# Mutating a nanobody against a BrnT family toxin

The target is a bacterial BrnT family toxin: MEFEWDEHHEPKNREKHQVSCEEAESVFGFGLFLGPVPCGVEERFSVMGVTKTERTLFVVYTLRQGKIRVISARDASKKERKAYEEKIKKASNL

The starting nanobody, numbered sequentially along its chain, is: QVQLQESGGGLVQAGGSLRLSCAASGSISRLATMGWYRQAPGKQREFVAISPVGGTNYAGSVKGRFTISRDNAKNTVYLQMNSLEPEDTAVYYCNVKDGYSEYWGQGTQVTVSA

All structures and outcomes here are computed predictions, and real binding may differ.

## Pro52 to Val and Tyr100 to Trp

What happens when the nanobody takes Val at CDR2 position 52 and Trp at CDR3 position 100?

The result is a predicted loss. In the starting design, Pro52 rests against target Phe33, while Tyr100 lies against target Ser26 and Lys52 and hydrogen-bonds to the latter's backbone. The candidate has no reliable pose, so neither mutation can be singled out.

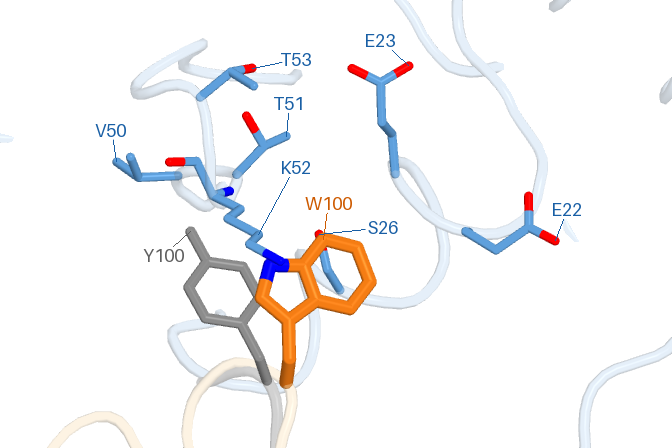
Tyr100 to Trp is overlaid on the earlier pose near target Ser26, Val50, Thr51 and Lys52, with the old side chain gray, the new one orange and target residues blue. The close-ups each come from a single predicted structure, whose polar contacts are dashed; only those that persist from model to model count as bonds in the text.

## Val53 to Ile and Asn57 to Trp

Does CDR2 benefit from these larger side chains?

No, a loss is predicted. Val53 touches target Leu32 and pairs its backbone with target Gly31 and Phe33. Asn57 hydrogen-bonds to target Tyr61 and contacts Leu63. Trp may be too bulky to preserve that polar contact, but the candidate's placement is too uncertain to tell.

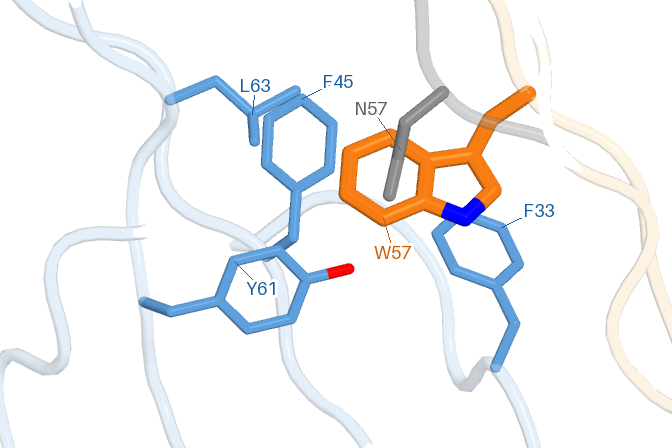
Asn57 to Trp is shown with target Phe33, Phe45, Tyr61 and Leu63.

## Arg30 to Phe and Gly55 to Leu

How do hydrophobic replacements in CDR1 and CDR2 fare?

They bring a predicted loss, with no dependable pose. Arg30 lies along the target's terminal Leu94 and hydrogen-bonds to its backbone, which a Phe side chain cannot do. Gly55 only grazes target Phe33, though its flexibility may matter to the loop.

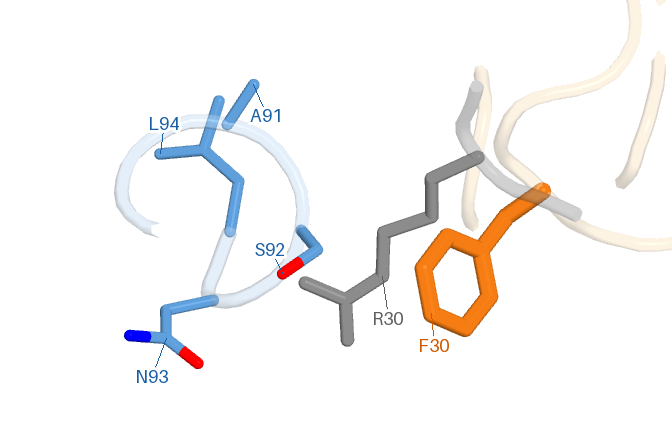
Arg30 to Phe is overlaid on the earlier pose beside target Ala91, Ser92, Asn93 and Leu94.

## Pro52 to Glu and Val53 to Tyr

What do an acid and an aromatic ring do side by side in CDR2?

This candidate comes out as a predicted loss and cannot be placed with confidence. The original residues face the target's hydrophobic Leu32 and Phe33. Burying a charge there could be costly, and Tyr might crowd the backbone pairing.

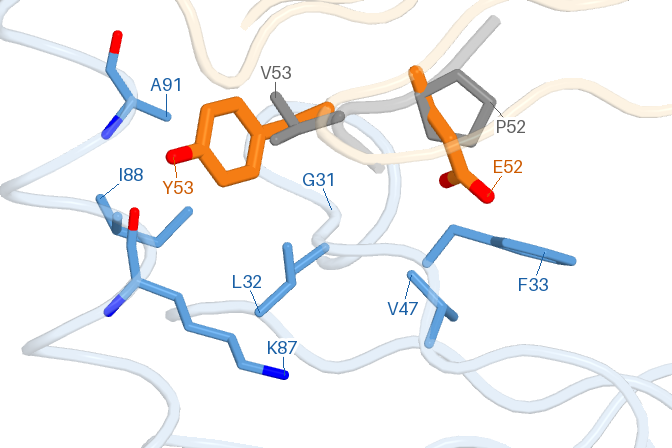
Pro52 to Glu and Val53 to Tyr are overlaid on the earlier pose near target Gly31, Leu32, Phe33 and Ile88.

## Pro52 to Met and Val53 to Leu

What if the same positions take Met and Leu?

The predicted gain is large, and this candidate becomes the current lead. Met52 keeps proline's contact with target Phe33 and also reaches Phe28. Leu53 retains target Leu32 and the backbone bond to Phe33, gives up the bond to Gly31, and extends to Ala91 on a target helix.

Elsewhere, binder Ile50 now meets target Met1, binder Asn57 meets target Phe33, and binder Lys97 meets target Ser26. Longer nonpolar side chains probably fill this hydrophobic patch better, although the credit belongs to the pair.

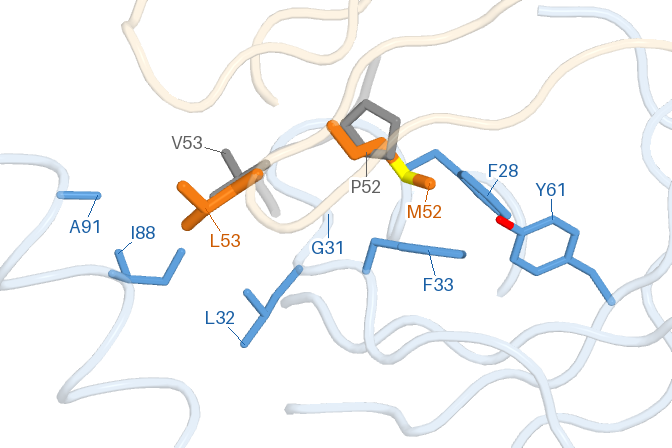
Pro52 to Met and Val53 to Leu appear with target Phe28, Leu32, Phe33 and Ala91.

## Gly55 to Thr and Asn95 to Met

How does the current lead respond to Thr in CDR2 and Met at the base of CDR3?

It suffers a large predicted loss, leaving no trustworthy pose. Asn95 touches target Met1 and hydrogen-bonds to its backbone, a bond the Met side chain is poorly suited to make. Thr55 could also restrict a loop shape that glycine allows.

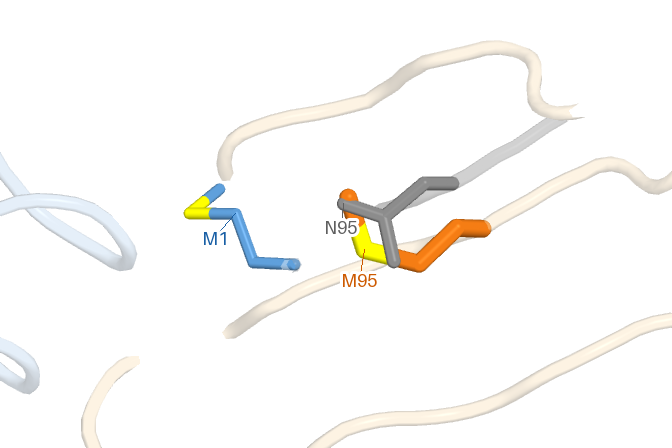
Asn95 to Met is shown beside target Met1.

## Thr33 to Met and Met52 to Ala

What follows from lengthening a CDR1 side chain while shortening one in CDR2?

A large loss is predicted, and the complex is no longer modelled with confidence. Thr33 contacts target Met1 and hydrogen-bonds to the backbone of target Phe28. Met lacks its hydroxyl, while Ala52 is probably too short to span target Phe28 and Phe33.

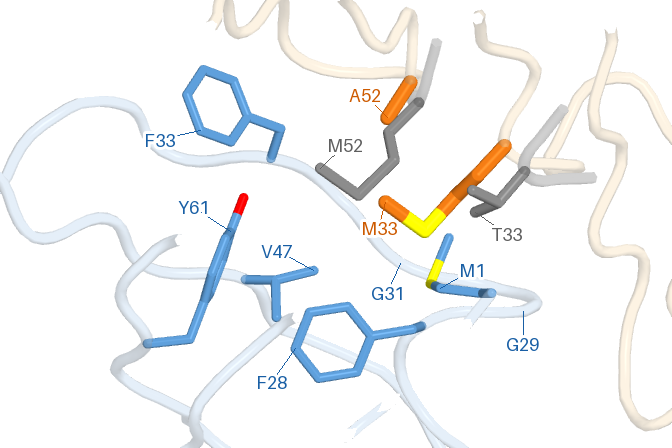
Thr33 to Met and Met52 to Ala appear with target Met1, Phe28, Gly29 and Phe33.

## Leu31 to Asn and Leu53 to Ile

Are these two leucines, in CDR1 and CDR2, interchangeable with Asn and Ile?

The exchange gives a predicted loss. Leu31 covers target Phe30, Ile88 and Ala91; Asn31 keeps only Phe30 and hydrogen-bonds to target Ser92. Ile53 adds target Ile88 and regains the backbone bond to Gly31, which binder Met52 now also touches. The new bonds may not repay the hydrophobic cover lost at position 31, though Ile53 could contribute too.

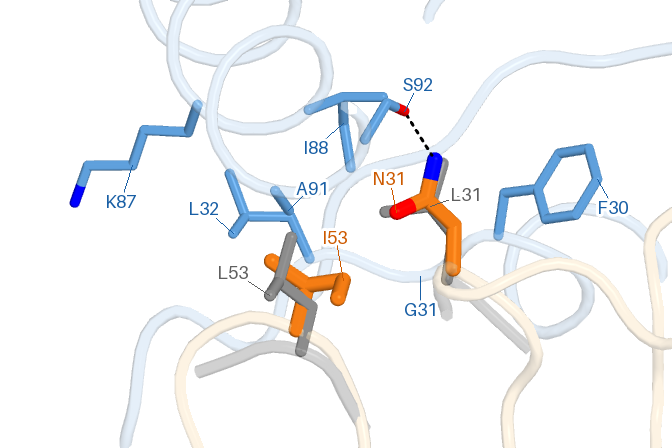
Leu31 to Asn and Leu53 to Ile are drawn with target Phe30, Leu32, Ile88, Ala91 and Ser92.

## Lys97 to His and Tyr100 to Trp

What is the effect of these two ring substitutions in CDR3?

The prediction is essentially unchanged, so the current lead stays. His97 keeps lysine's contacts with target Met1 and Gly29 but loses Ser26 and Phe28. In the current lead, Tyr100 touches target Thr51 and Lys52 and bonds to the Thr51 backbone; Trp100 drops that bond and adds target Val50.

Binder Ile50 also leaves target Met1, and binder Gly99 loses its backbone bond to target Gly29. Broader packing at position 100 may offset these lost contacts.

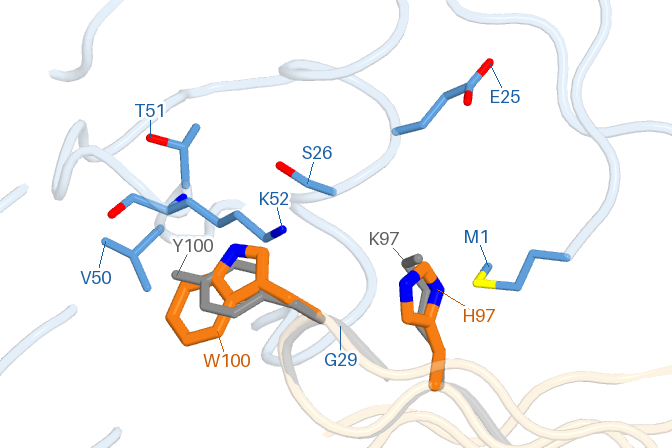
Lys97 to His and Tyr100 to Trp appear with target Met1, Ser26, Gly29, Val50, Thr51 and Lys52.

## Ala32 to Gly and Glu102 to Asp

Does trimming a carbon from a residue in each of CDR1 and CDR3 matter?

There is no appreciable predicted change, and neither mutation is kept. Gly32, like Ala32, only brushes target Gly29 and Phe30. Asp102 preserves glutamate's hydrogen bond to the backbone of target Met1, suggesting that either acid can reach. Binder Lys97 slips away from target Ser26 at little apparent cost.

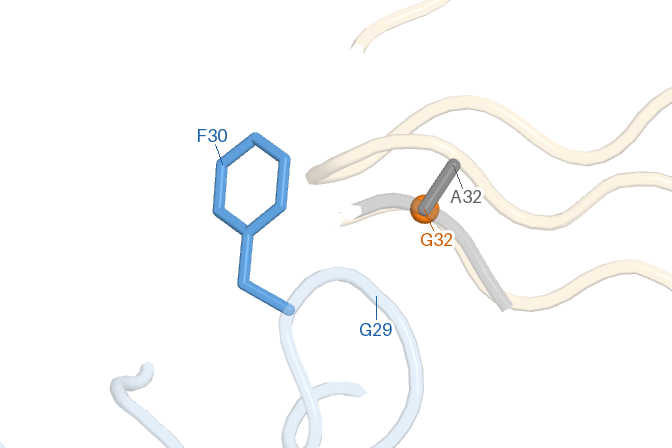
Ala32 to Gly is shown near target Gly29 and Phe30.

## Gly55 to Asn and Lys97 to Asn

How does Asn serve at these CDR2 and CDR3 positions?

The candidate shows a large predicted loss and has no credible pose. Lys97 stretches across target Met1, Ser26, Phe28 and Gly29, a surface the shorter Asn probably cannot cover. Replacing Gly55 is again a possible cause.

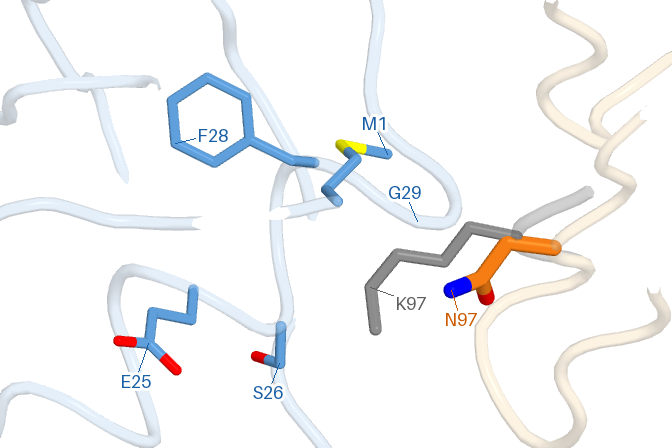
Lys97 to Asn is drawn with target Met1, Ser26, Phe28 and Gly29.

## Ala32 to Ser and Asn95 to Tyr

What comes of introducing hydroxyls in CDR1 and CDR3?

The prediction stays about level, and the current lead stands. Ser32 remains marginal beside target Gly29 and Phe30. Tyr95, like Asn95, touches target Met1 and bonds to its backbone, so this position appears to have room for a ring.

Binder Tyr37 loses target Met1, binder Lys97 loses target Ser26, and binder Gly99 loses its bond to target Gly29, with little net effect.

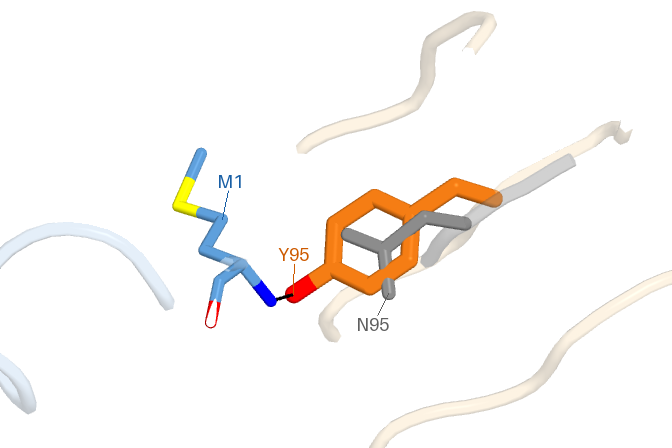
Asn95 to Tyr is shown beside target Met1.

## Thr33 to Tyr and Leu53 to Ile

What does an aromatic residue at CDR1 position 33 do alongside Ile53?

Together they produce a large predicted loss. Tyr33 spreads over target Met1, Phe28, Gly29 and Gly31, and its backbone partner is Gly31 where threonine's was Phe28. Ile53 trades target Ala91 for Phe30 and Ile88.

Binder Leu31 shifts from target Ile88 to Ser92, while framework Tyr37 loses target Met1 and its bond to target Glu2. The bulky ring may gain local contacts by displacing its neighbors, though it is not tested alone.

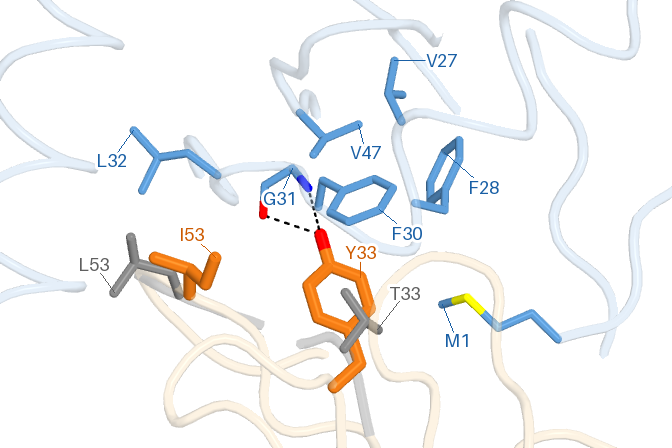
Thr33 to Tyr and Leu53 to Ile appear with target Met1, Phe28, Phe30, Gly31 and Leu32.

## Gly55 to Ser and Lys97 to Thr

Do small polar residues suit these CDR2 and CDR3 sites?

A large predicted loss follows. Ser55 now rests on target Phe33, but Thr97 keeps only target Met1 and Gly29. Binder Asp98 picks up target Phe30, while binder Asn57 stops packing against target Tyr61, binder Trp104 leaves target Met1, and binder Gly99 loses its bond to target Gly29.

His97 has the same partners as Thr97 in a candidate that holds level, so those contacts alone do not explain this result.

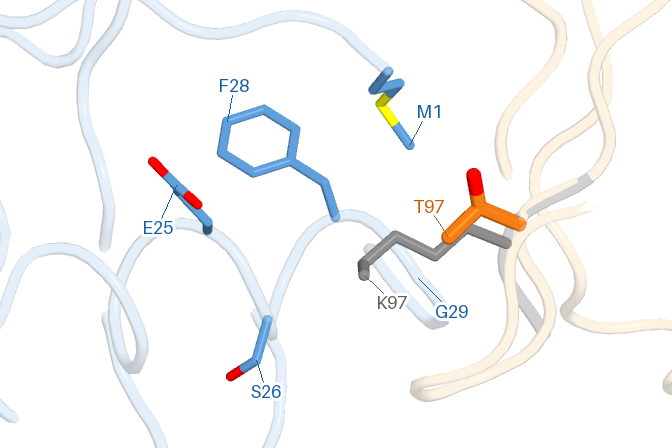
Lys97 to Thr is drawn with target Met1, Ser26, Phe28 and Gly29.

## Arg30 to Leu and Asn57 to Arg

What happens if CDR1 gives up an arginine and CDR2 acquires one?

The predicted loss is large, and no pose is convincing. Leu30 cannot make arginine's side-chain bond to target Leu94. Asn57 sits among target Phe33, Tyr61 and Leu63 and bonds to Tyr61, in a largely hydrophobic setting that may not accept a long, charged residue.

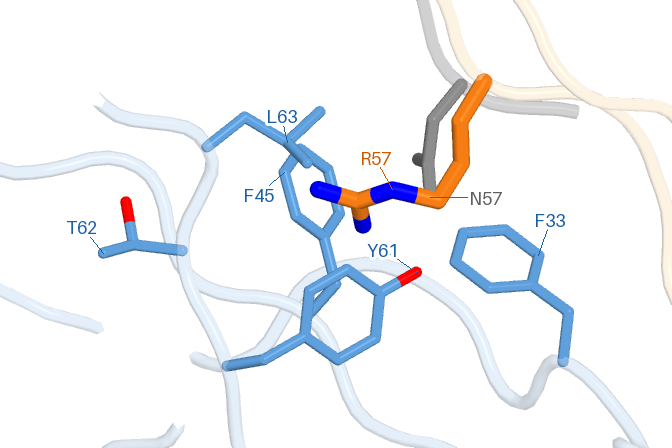
Asn57 to Arg is overlaid on the earlier pose near target Phe33, Phe45, Tyr61 and Leu63.

## Asp98 to Asn and Tyr100 to Phe

What results from removing a charge and a hydroxyl from CDR3?

A predicted gain makes this candidate the current lead, with both mutations carried forward. Phe100 gives up tyrosine's bond to target Thr51, keeps contact with Thr51 and Lys52, and adds target Ser26 and Val50. Asn98, like Asp98, only skims target Gly29 and Phe30. The backbone bond to target Gly29 passes from binder Gly99 to binder Thr33.

The plain ring may settle better without a hydroxyl to accommodate, but neutralizing position 98 could also help.

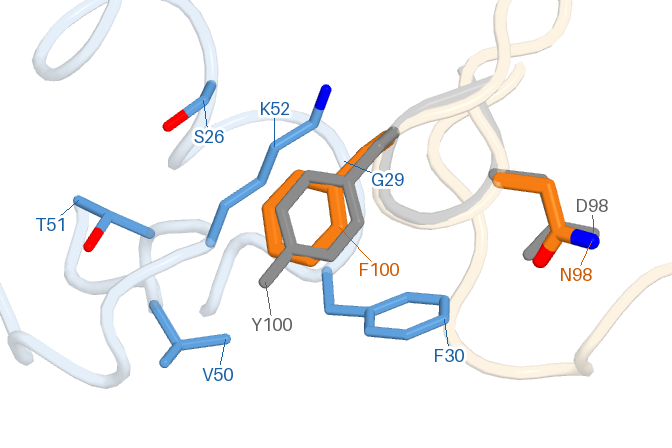
Asp98 to Asn and Tyr100 to Phe appear with target Ser26, Gly29, Phe30, Val50, Thr51 and Lys52.

## Lys97 to Phe and Phe100 to Tyr

How does CDR3 fare with Phe at position 97 and Tyr back at 100?

This pairing brings a large predicted loss. Phe97 exchanges target Ser26 for Phe3 and Glu25, while Tyr100 loses target Val50 and Thr51. Binder Ala32, Thr33 and Leu53 gain contacts along the target's Gly29 to Gly31 loop, but binder Leu31 leaves target Phe30.

Framework Tyr37 loses its bond to target Glu2, and framework Arg45 no longer packs against it. The rigid ring at 97 may unsettle the contacts with the target's N-terminus, and Tyr100 may add to the cost.

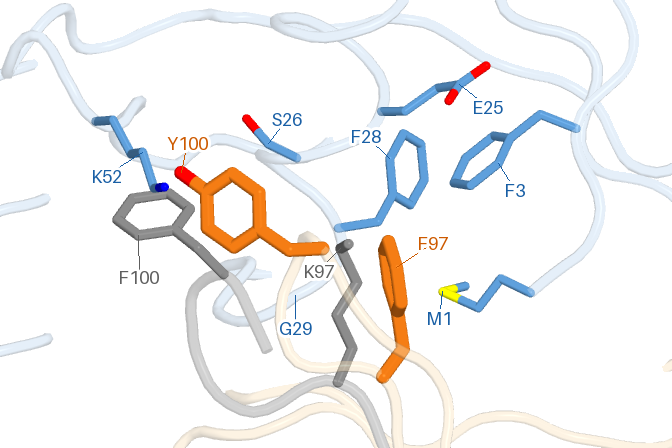
Lys97 to Phe and Phe100 to Tyr are drawn with target Met1, Phe3, Glu25, Ser26, Phe28 and Lys52.

## Thr33 to Pro and Phe100 to Tyr

What does proline in CDR1 do in combination with Tyr100?

The outcome is a large predicted loss. Pro33 touches target Met1 and Gly29, but it has neither a hydroxyl nor a backbone NH, and threonine's bonds to target Phe28 and Gly29 disappear. Tyr100 again loses target Val50 and Thr51. Binder Met52 leaves target Phe28, and binder Tyr37 and Arg45 stop packing against target Glu2. The missing hydrogen bonds plausibly account for part of the loss.

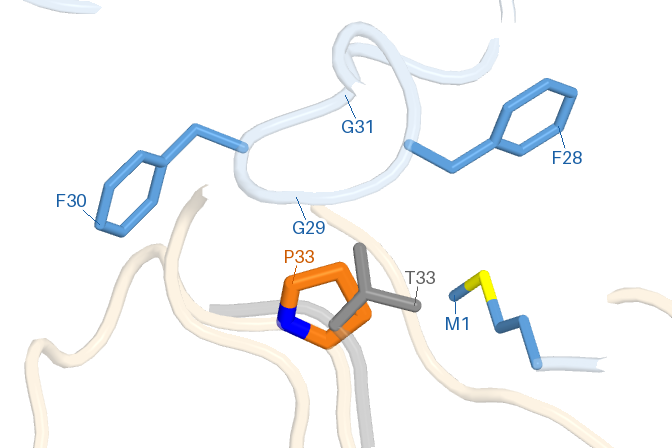
Thr33 to Pro is shown with target Met1, Phe28, Gly29, Phe30 and Gly31.

## The resulting design

The best design overall carries Pro52 to Met, Val53 to Leu, Asp98 to Asn and Tyr100 to Phe. It shows a large predicted gain over the start, with a moderately confident interface.

Its sequence is: QVQLQESGGGLVQAGGSLRLSCAASGSISRLATMGWYRQAPGKQREFVAISMLGGTNYAGSVKGRFTISRDNAKNTVYLQMNSLEPEDTAVYYCNVKNGFSEYWGQGTQVTVSA

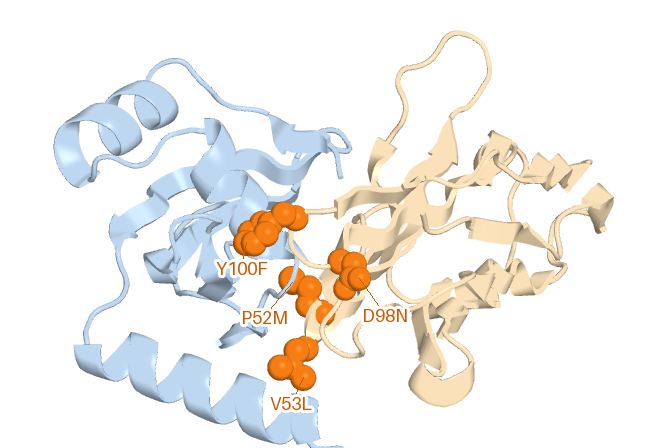
The whole complex shows the target in pale blue, the binder in pale orange and the side chains that differ from the start as orange spheres.

## What this target wants from a binder

The predictions favor long nonpolar side chains on the target's hydrophobic face: binder Met52 against target Phe28 and Phe33, Leu53 against target Leu32 and Ala91, and Leu31 against target Phe30 and Ile88. They also favor Phe100 beside target Val50 and Thr51, paired with a neutral Asn98.

The modelled interface also rests on compact hydrogen-bonding residues, with binder Thr33 at the backbone of target Phe28 and Gly29, and binder Asn57 at target Tyr61. Binder Tyr37, Arg45, Asn95, Lys97 and Glu102 surround the target's Met1 and Glu2. Framework Phe47 meets target Leu63 and Gly66, and framework Lys63 forms a salt bridge with target Glu43. Binder positions 32, 95 and 102 appear to allow some variation.

The predictions disfavor replacing binder Arg30, Thr33, Gly55 or Asn57, putting Val, Ala or Glu at 52, Ile or Tyr at 53, or Asn, Thr or Phe at 97. Because every candidate changes a pair of residues, each of these single-position preferences is an inference.